# Design review: an antibody Fv against peroxisomal membrane associated protein 20

The starting design is an antibody Fv directed at peroxisomal membrane associated protein 20 from the fungal group Leotiomyceta. Every structure and binding outcome here is computed by a predictive model, and none is measured.

Target sequence: MTLRRKMLTMIPISRPTYFAARRILSAHETSFRERFHKSSATMVKVGDTIPNVELFEGAPDKKVDIGKELSSGKGLIVTIPAAYSPHCTASHIPGYIANPKLKDAGKVFVVSINDPFVMKAWSEQLDPEYKSGIRYLGDVHGELIKALDLEFDSKAIFGVNRSKRAAIRVQDGKVESFEVEPDNVGVSVTAAEKILA

Starting Fv: VH: QVHLVQSGAEVKEPGSSVTVSCKASGGSFSLLQTSWVRQAPGQGLEWMGGIIPSSGAATSAQRFQGRVTFTADESTTTVYMDLSSLRSDDTAVYYCAREKLVPMKRIPLGYLFTIGSWGQGTLVTVSS VL: EIVMTQSPATLSLSSGERATLSCRASRSVLTLLAWYQQKPGQAPRLLIYDASTLETGFSARFAGSGSGTEFTLTISSLQSEDSAIYYCQQSLYSPSYTFGQGTKVEIK

Computed backbone of the complex, before any changes:
């Protein structure tokens, strides 16, 4: 019944010198509160099967089973914190659209915990006529993101939990490799240049 | 108007550590990244890293990993940079700068981050 | 890492002349390029963002242009207060922001 995925979402607070303790939360007082973080440090693993989860493509009646779509051949899942958020809009996804090696990645899906109306409006601005071949899917209920253990607490910024920024290479329905941003939201290890290299 | 005020100049011995503070006033503190940029004498600008105060999320440029730590105190609206294992080539002026959101031209409802307001700089001299 | 290369290193011109500063990126940075002005003894100031958008508080004499790998800053009629070092900076990837080495603009 209890399915546990090991956490690696937070850097432990180191023990500071006496004078540094006031600028950093006390590690001793916060360490017992951090126990809940340790139980979710394990991320998606190589060899995991992409689950059969229905996502939304541009309208509430246009559903896509991502597990079925990726059951054979090469694919790529790029998860993002939010459509219209600055990094997603300004650099991350435009980098994929403009990268000439995108054609070699197989089926490419951009997934966010957003409704399909927001995803459609956003993706049409980024990728007119969808010339890149990228498909943009809303994980309205967060079902895929939770199954991949990619959810993080983003309520301070977004009011709800969102997906970490990640890139998952898929072969014949199984995770071949993956990268997850260490700060959840920045663009470094998941940049198109690195993923499509 | 956003103002960033940094701590005063410091002279340090090789092998020691330094802490530079950056107190912010005006505008949003908690949800925007404060970046750190240094400038060695007669040299250009080098981005070191940054922190988002509300989450504590911090990043650093690869060349400083293991030596630099960023922290934030929301109650005083102050960000700190701690640089350890100082050497003579760490002699520089250290700037804090707060990022801001600005509208994109291509995506009218889109925004991007840029480095906006800068502190006055803190000279750190590492003696030989 | 994305290398930003500025030219010329120094630009010495008479007052009223048109200054043209170049910035080249080692690969496309789309339009995610900013320009900063730094006067002696002062912190840098944001001058231009998103390649071509002028920050408030600067004269319309400053204009930015370009996209991809090639960018230009122009000062249409150089004034004495424009003597400074100008830096370009790419912001395509958040943990790897890089600056050009700077172009010093001076009045003869």
């Amino acid at each position: 019944m209890t399915l546990r995925r090991k956490m690696l979402t937070m850097i432990p607070i180191s023990r500071p010198t006496y004078f540094a303790a006031r600028r950093i939360l006390s590690a001793h007082e916060t360490s017992f509160r951090e126990r809940f973080h340790k139980s979710s440090a394990t991320m998606v693993k190589v060899g995991d099967t992409i689950p059969n989860v229905e996502l939304f493509e541009g309208a509430p009646d246009k559903k896509v089973d991502i597990g079925k779509e990726l059951s054979s051949g090469k694919g790529l899942i790029v998860t993002i914190p939010a459509a219209y958020s600055p990094h997603c809009t300004a650099s991350h996804i435009p980098g994929y659209i403009a990268n000439p090696k995108l054609k070699d990645a197989g089926k490419v899906f951009v997934v966010s915990i957003n409704d399909p109306f927001v995803m459609k409006a956003w993706s049409e601005q980024l990728d007119p006529e969808y010339k890149s071949g990228i498909r943009y899917l809303g994980d309205v209920h967060g079902e895929l993101i939770k199954a991949l253990d990619l959810e993080f607490d983003s309520k301070a910024i977004f009011g709800v939990n969102r997906s970490k920024r990640a890139a998952i290479r898929v072969q014949d329905g199984k995770v071949e490799s993956f990268e997850v941003e260490p700060d959840n939201v920045g663009v470094s290890v998941t940049a198109a240049e690195k993923i499509l290299a | 108007q956003v103002h960033l005020v940094q701590s005063g100049a410091e002279v340090k011995e090789p092998g020691s550590s330094v802490t530079v503070s950056c107190k912010a006033s005006g505008g949003s503190f908690s949800l925007l990244q404060t970046s750190w940029v240094r400038q060695a004498p007669g040299q250009g600008l080098e981005w070191m890293g940054g922190i988002i105060p509300s989450s504590g999320a911090a990043t650093s440029a690869q060349r400083f990993q293991g030596r630099v730590t960023f922290t934030a105190d929301e109650s005083t609206t102050t960000v700190y940079m701690d640089l350890s294992s100082l050497r003579s080539d760490d002699t520089a002026v250290y700037y804090c700068a707060r990022e801001k959101l600005v509208p994109m031209k291509r995506i009218p409802l889109g925004y991007l981050f840029t480095i906006g307001s800068w502190g006055q700089g803190t000279l750190v001299t590492v003696s030989s | 890492e994305i290398v930003m290369t500025q030219s010329p290193a120094t630009l010495s011109l008479s007052s009223g002349e048109r200054a043209t500063l170049s910035c080249r990126a080692s690969r496309s940075v789309l339009t995610l390029l900013a320009w900063y002005q730094q006067k002696p003894g002062q912190a840098p100031r944001l001058l231009i963002y998103d390649a071509s958008t002028l920050e408030t508080g600067f004269s319309a004499r400053f204009a930015g242009s370009g996209s991809g790998t090639e960018f230009t800053l122009t000062i249409s009629s150089l004034q004495s207060e424009d003597s400074a070092i100008y830096y370009c900076q790419q912001s395509l990837y958040s943990p790897s922001y890089t600056f050009g080495q700077g172009t010093k603009v001076e009045i003869k």

Numbering runs sequentially along each chain. Binder residues are marked HC (heavy chain) or LC (light chain), and unmarked residues belong to the target.

The Fv sits across the target helix bearing Pro86, His87, Thr89, Ala90 and Ser91. From CDR-H3, HC Leu101 meets Pro86, HC Phe113 covers Pro86 and His87, and HC Met104 lies over Thr89 and Ala90. HC Ile107 reaches Thr89, Gln125 and Leu126, while HC Leu109 meets Tyr84. In CDR-H2, HC Thr59 rests against Asp183.

In CDR-L1, LC Leu30 meets Pro94, LC Leu32 covers Ala90 and Ser91, and LC Arg27 forms a salt bridge with Glu193. CDR-L3 makes backbone hydrogen bonds from LC Leu92 to Ser91 and from LC Ser94 to Val187. LC Tyr93 lies against Val187 and Ala191, and LC Pro95 against Ser188.

Each mutant is built on and compared with the baseline, the best design up to that point.

## HC L101I + LC Y93N

According to the prediction, this mutant binds worse than the baseline, which stays in place. The β-branched HC Ile101 loses leucine's contact with Pro86. LC Asn93 gives up Val187 and Ala191 for a hydrogen bond to Glu193. The Fv moves, and HC Thr59 leaves Asp183. One exposed hydrogen bond probably cannot repay the nonpolar contact lost at both positions.

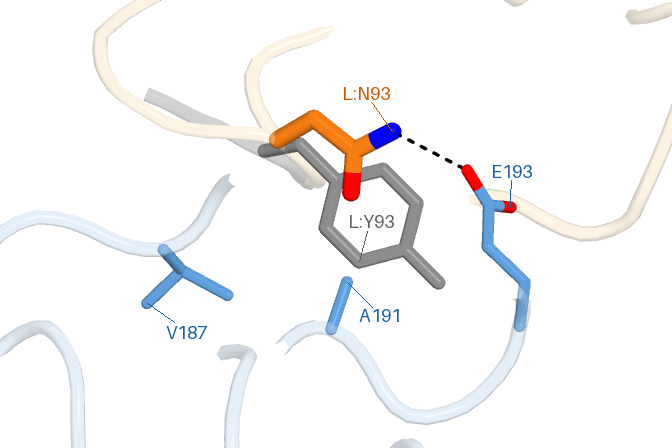
LC Y93N with Val187, Ala191 and Glu193, showing the old side chain in gray, the new one in orange and target residues in blue. Each close-up shows one of several predicted models, with close polar atoms joined by dashes; the discussion ignores those that don't recur across predictions.

## HC R106L + LC L32D

The computed binding outlook for this pair is strongly negative, and it is dropped. HC Arg106 only grazes Gln125 and Leu126, and leucine makes no lasting contact. LC Asp32 keeps Ala90 but loses Ser91, while the Fv repositions and HC Thr59 loses Asp183. Placing a carboxylate against alanine, where it sheds water without a compensating charge, is a plausible cause.

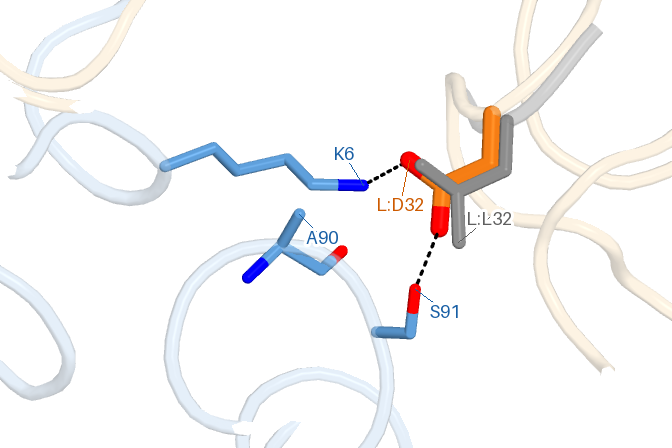
LC L32D with Lys6, Ala90 and Ser91, the old binder superimposed on the new pose.

## HC A57R + HC T59N

With these substitutions, the model suggests the Fv may well bind much as before, so the baseline stands. Where alanine only brushes Asp183, HC Arg57 lies against it and hydrogen-bonds to the Pro182 backbone. HC Asn59, however, loses threonine's contact with Asp183. LC Ser94 also trades its backbone bond to Val187 for contact with His87. Gains and losses appear to cancel.

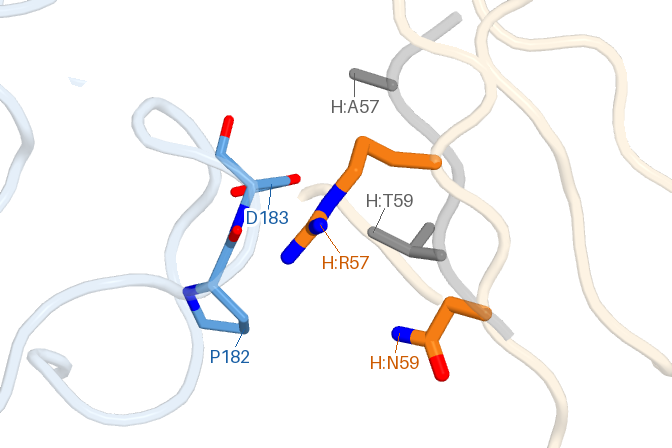
HC A57R + HC T59N beside Pro182 and Asp183.

## HC I107F + LC Y97G

The predicted effect of this pair on binding is unfavorable, and neither substitution is kept. HC Phe107 retains isoleucine's partners, Thr89, Gln125 and Leu126, and adds Tyr84 and Trp122. LC Gly97 loses tyrosine's light touch on His87, while LC Ser94 settles against Val187 in an altered pose. The added contacts do not explain the decline. Removing the tyrosine ring may weaken the support for CDR-L3.

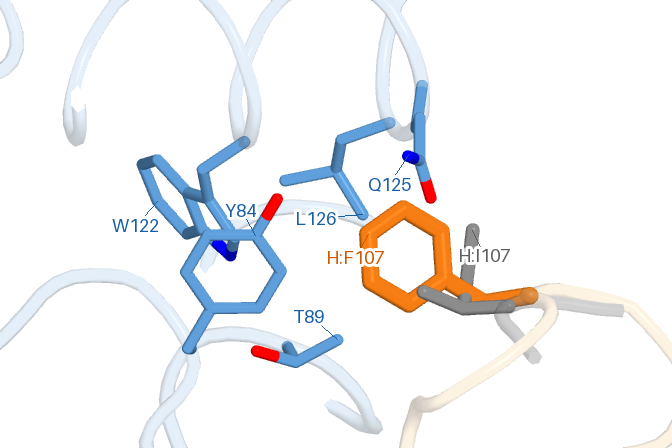
HC I107F among Tyr84, Thr89, Trp122, Gln125 and Leu126.

## HC L31V + LC L30S + LC Y93W

If you make these substitutions, predicted binding goes down, so the baseline is unchanged. HC Val31 sits more firmly against Ala156 and Ile157 than leucine does. LC Trp93 keeps Ala191, leaves Val187 and spreads over Ser188, Glu193 and Lys194. The small, polar LC Ser30 loses Pro94, and HC Thr59 parts from Asp183 as the Fv moves. Either uncovering Pro94 or pushing a larger ring toward charged residues could be costly.

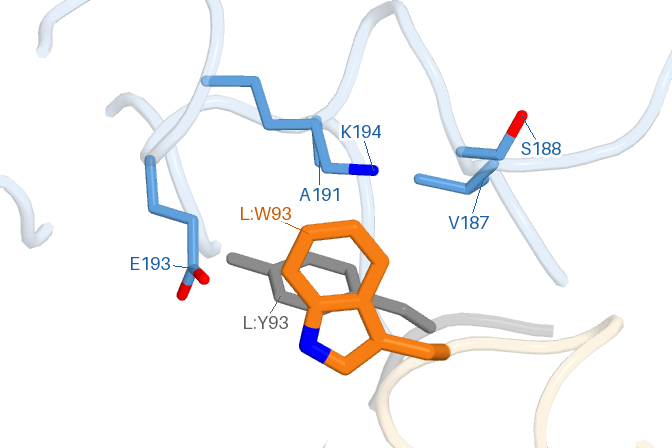
LC Y93W with Val187, Ser188, Ala191, Glu193 and Lys194.

## HC M104F + HC R106G + HC G116A

For this mutant, modelled association is disfavored relative to the baseline, and it is set aside. HC Phe104 covers Thr89 and Ala90 just as methionine does. HC Gly106 loses arginine's marginal contact with Gln125 and Leu126, and HC position 116 stays off the target. In the changed pose, HC Ala57 gains Asp183 and HC Leu109 loses Tyr84. Moving glycines around may alter the shape of CDR-H3.

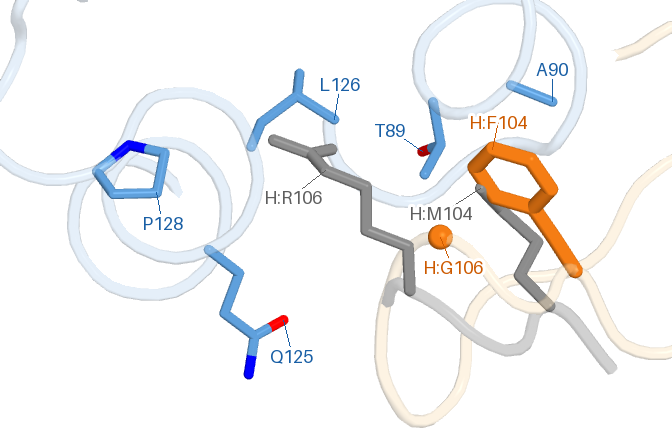
HC M104F + HC R106G near Thr89, Ala90, Gln125, Leu126 and Pro128.

## HC G110L + LC L92F

The prediction has this mutant binding better, and it becomes the baseline. HC Leu110 puts a side chain against Tyr84 and Thr89, where glycine merely skims Thr89. LC Phe92 preserves the contact and backbone hydrogen bond with Ser91 and extends to Gly95, whose lack of a side chain leaves room for a ring.

The Fv resettles, separating HC Thr59 from Asp183, HC Ile107 from Thr89 and HC Leu109 from Tyr84. HC Leu110 thus takes over contacts from its neighbors. Both substitutions plausibly improve the fit around the helix, though their contributions cannot be separated.

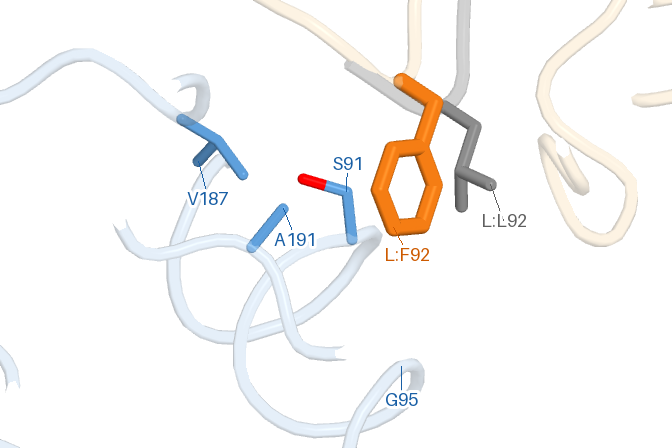
LC L92F with Ser91, Gly95, Val187 and Ala191.

## LC L30F + LC Y93S

Here the predicted binding outlook is sharply negative, and the pair is discarded. In the baseline, LC Leu30 rests on Pro94 and LC Tyr93 on Ala191. The model cannot place the mutant reliably, so its contacts are unknown. Phenylalanine might crowd Pro94, and serine might leave Ala191 uncovered, but both ideas are conjecture.

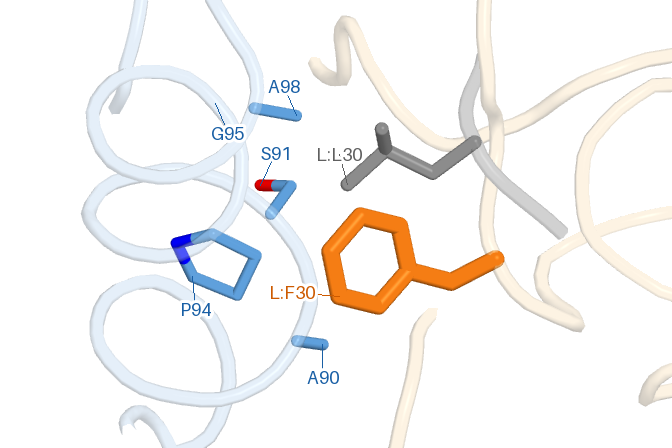
LC L30F with Ala90, Ser91, Pro94, Gly95 and Ala98.

## HC G56Y + HC M104Y

With this pair, the Fv is expected to bind about as before, and the baseline stays. HC position 56 finds no stable partner as either glycine or tyrosine. HC Tyr104 meets Ala90, as methionine does. The pose adjusts, bringing LC Pro95 to Asp183 but breaking a baseline hydrogen bond from HC Arg106 to the Ala90 backbone. Neither added ring gains a new partner.

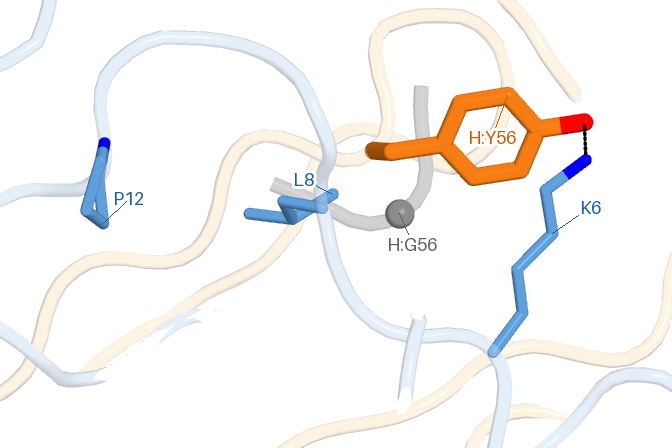
HC G56Y with Lys6, Leu8 and Pro12.

## HC P103E + HC L112M + HC F113Y

The computed effect on binding is favorable, and all three substitutions are carried forward. Their own contacts hardly change. HC position 103 stays off the target, HC Met112 brushes Pro86 and Ala90 as leucine does, and HC Tyr113 keeps a ring against Pro86 and His87.

As the Fv reorients, the LC Ser28 backbone hydrogen-bonds to Glu193 and LC Pro95 meets Asp183. The benefit may be indirect, perhaps arising from a CDR-H3 backbone freed of proline's constraint.

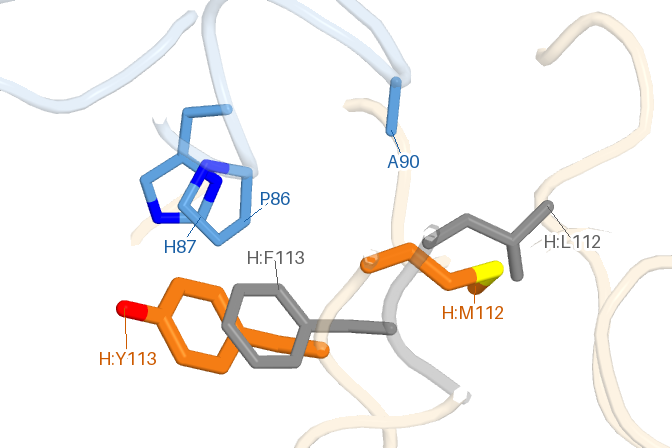
HC F113Y + HC L112M beside Pro86, His87 and Ala90.

## HC I107L + HC L109G

If you make these substitutions, predicted binding goes up, giving a new baseline. HC Leu107 only skims Gln125 and Leu126, like the isoleucine it replaces. HC Leu109 is already off the target, and glycine remains so. The LC Ser28 bond to Glu193 disappears. These contacts do not account for the gain, although glycine could ease the backbone next to HC Leu110.

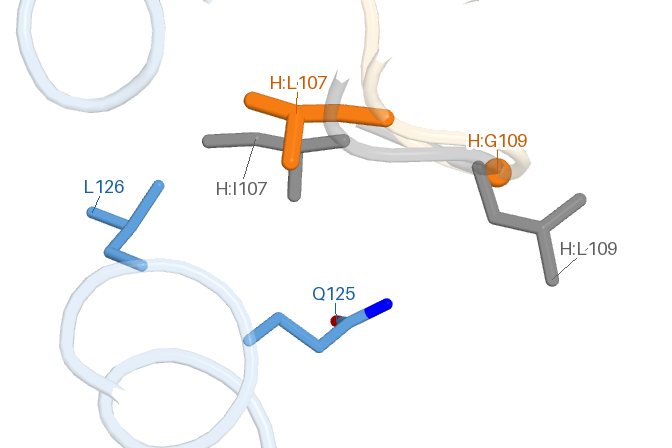
HC I107L + HC L109G with Gln125 and Leu126, the old binder overlaid on the new pose.

## HC G56L + LC Y93L

For the Fv carrying this pair, computed association is disfavored, so the baseline holds. Unlike glycine, HC Leu56 engages the target's N-terminal segment, touching Arg5 and Met7 and forming a backbone hydrogen bond with Leu8. LC Leu93 replaces tyrosine's firm contact on Ala191 with glancing ones on Val187, Ser188 and Ala191.

LC Pro95 loses Asp183, and LC Arg27 moves away from the like-charged Lys194. The looser CDR-L3 fit seems to outweigh any benefit.

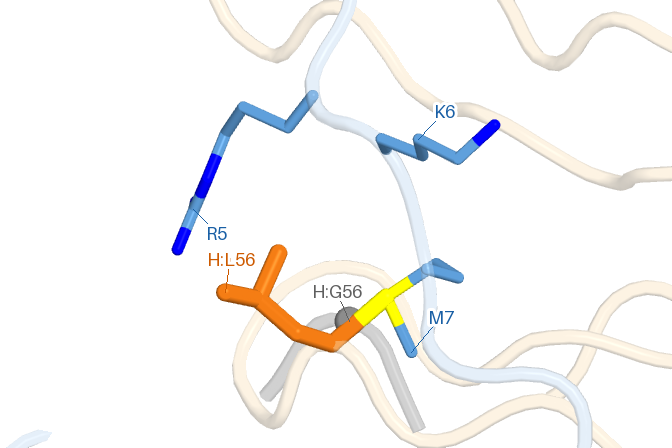
HC G56L with Arg5, Lys6 and Met7, the old binder superimposed on the new pose.

## HC Y113T + LC P95G

According to the model, this mutant binds worse than the baseline, and it is not kept. HC Thr113 still meets Pro86 but loses the ring's contact with His87. LC Gly95 gives up Asp183 and only grazes Val187. The Fv moves, again separating LC Arg27 from Lys194. Both substitutions remove contact surface, and exchanging proline for glycine probably loosens CDR-L3.

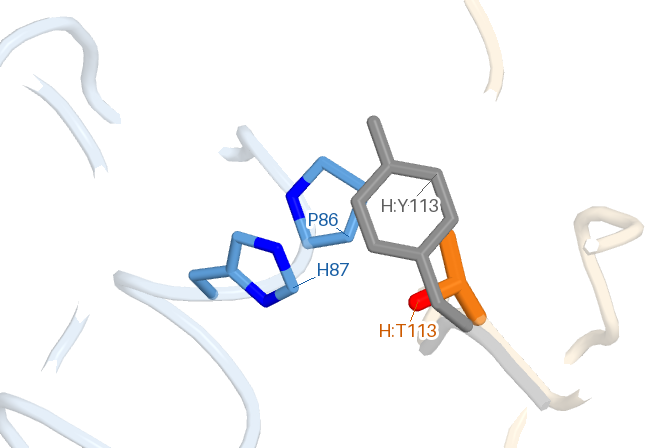
HC Y113T beside Pro86 and His87.

## HC G26S + HC S55I

The modelled binding outlook is roughly neutral, leaving the baseline as it is. HC position 26 is away from the target with either residue. HC Ile55 reaches Ile157 and Val185, which serine does not engage. The nonpolar match is chemically reasonable, but it may be too peripheral to matter.

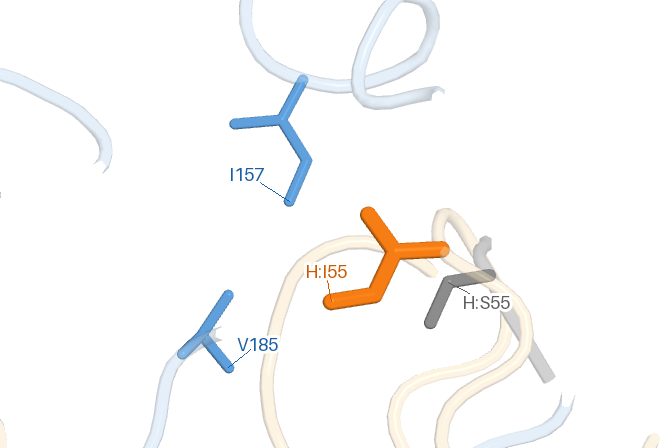
HC S55I with Ile157 and Val185, the old binder overlaid on the new pose.

## HC G56K + LC R27Q

With these substitutions, predicted binding may well remain as it is, and neither is adopted. HC Lys56, like glycine, has no persistent partner. In the baseline, LC Arg27 sits near the positive Lys194. Neutral LC Gln27 removes that pairing and lightly touches Glu193 and Lys194 in a shifted pose. Any repulsion is probably modest, perhaps screened by water or offset by Glu193.

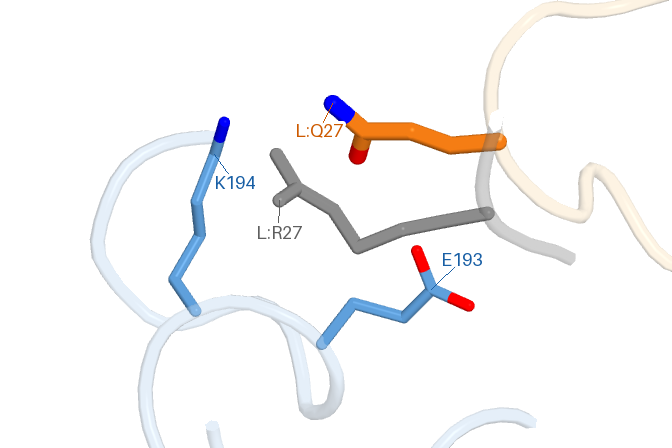
LC R27Q beside Glu193 and Lys194.

## HC S55I + HC A57S

The calculated effect on binding is essentially null, so the baseline remains. HC Ile55 again reaches Ile157, this time without Val185, as the Fv readjusts. HC Ser57 brushes Asp183, which alanine does not engage in the baseline. Once more, extra CDR-H2 contact appears to count for little.

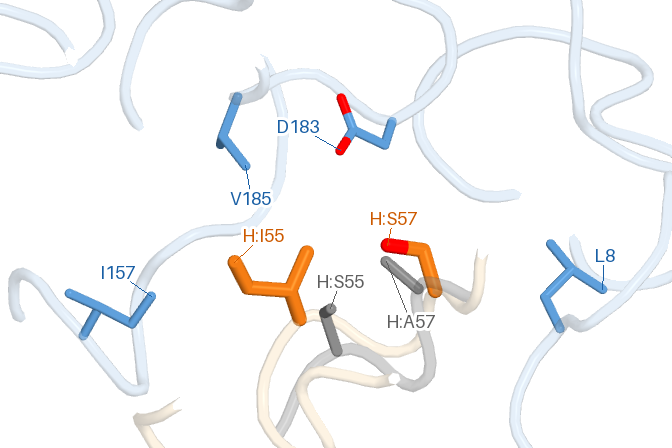
HC S55I + HC A57S with Leu8, Ile157, Asp183 and Val185, the old binder superimposed on the new pose.

## HC Y111H + HC Y113F

If you make this pair, predicted binding stays about level, and the baseline is retained. HC His111 keeps tyrosine's faint contacts with Pro86 and Ala90 but loses the one with Thr89. HC Phe113 covers Pro86 and His87 just as tyrosine does, suggesting that the ring matters more there than the hydroxyl.

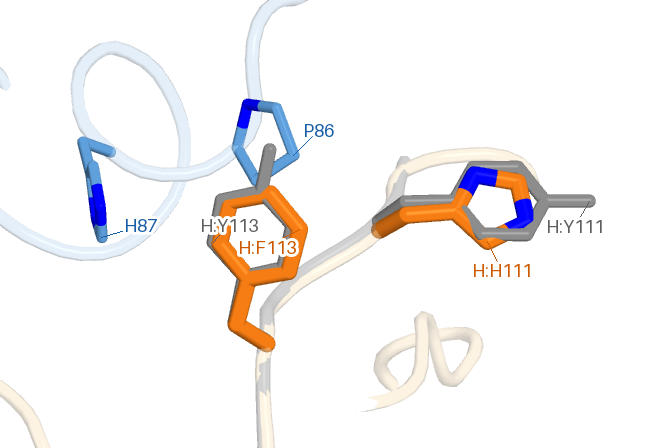
HC Y113F + HC Y111H beside Pro86 and His87.

## The resulting design

The best design carries HC P103E + HC I107L + HC L109G + HC G110L + HC L112M + HC F113Y + LC L92F. It is predicted to bind far better than the starting Fv, and its interface is modelled with confidence.

Final Fv: VH: QVHLVQSGAEVKEPGSSVTVSCKASGGSFSLLQTSWVRQAPGQGLEWMGGIIPSSGAATSAQRFQGRVTFTADESTTTVYMDLSSLRSDDTAVYYCAREKLVEMKRLPGLYMYTIGSWGQGTLVTVSS VL: EIVMTQSPATLSLSSGERATLSCRASRSVLTLLAWYQQKPGQAPRLLIYDASTLETGFSARFAGSGSGTEFTLTISSLQSEDSAIYYCQQSFYSPSYTFGQGTKVEIK

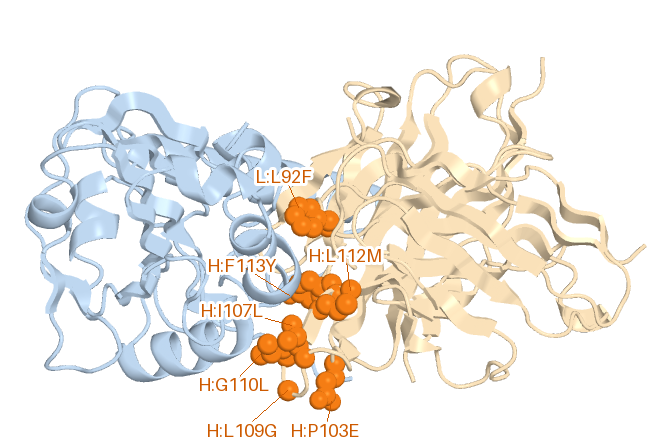
The whole final complex, with the target in pale blue, the binder in pale orange and side chains that differ from the start as orange spheres.

## What this target wants

The predictions favor close, largely nonpolar coverage from Tyr84 to Gly95. Because every mutant combines substitutions, the preferences at individual positions are inferences.

On the heavy chain, they favor HC Leu101 against Pro86, HC Met104 over Ala90 and HC Leu110 against Tyr84, Thr89 and Gln125. HC position 113 appears to need an aromatic ring spanning Pro86 and His87. HC Leu31 adds contact with Ile157.

On the light chain, they favor LC Leu30 at Pro94, LC Leu32 over Ala90 and Ser91, LC Phe92 reaching Gly95, LC Tyr93 on Ala191 and LC Pro95 at Asp183. The CDR-L3 backbone hydrogen bonds to Ser91 and Val187 persist in the final design.

The models argue against replacing LC Tyr93, since mutants with asparagine, tryptophan, serine or leucine there all have weaker predicted binding. They also discourage a negative charge at LC position 32, serine or phenylalanine at LC position 30, and trimming HC Tyr113 and LC Pro95 together. Extra contacts from CDR-H2 or larger rings at HC positions 104 and 107 bring no predicted gain in the combinations tried.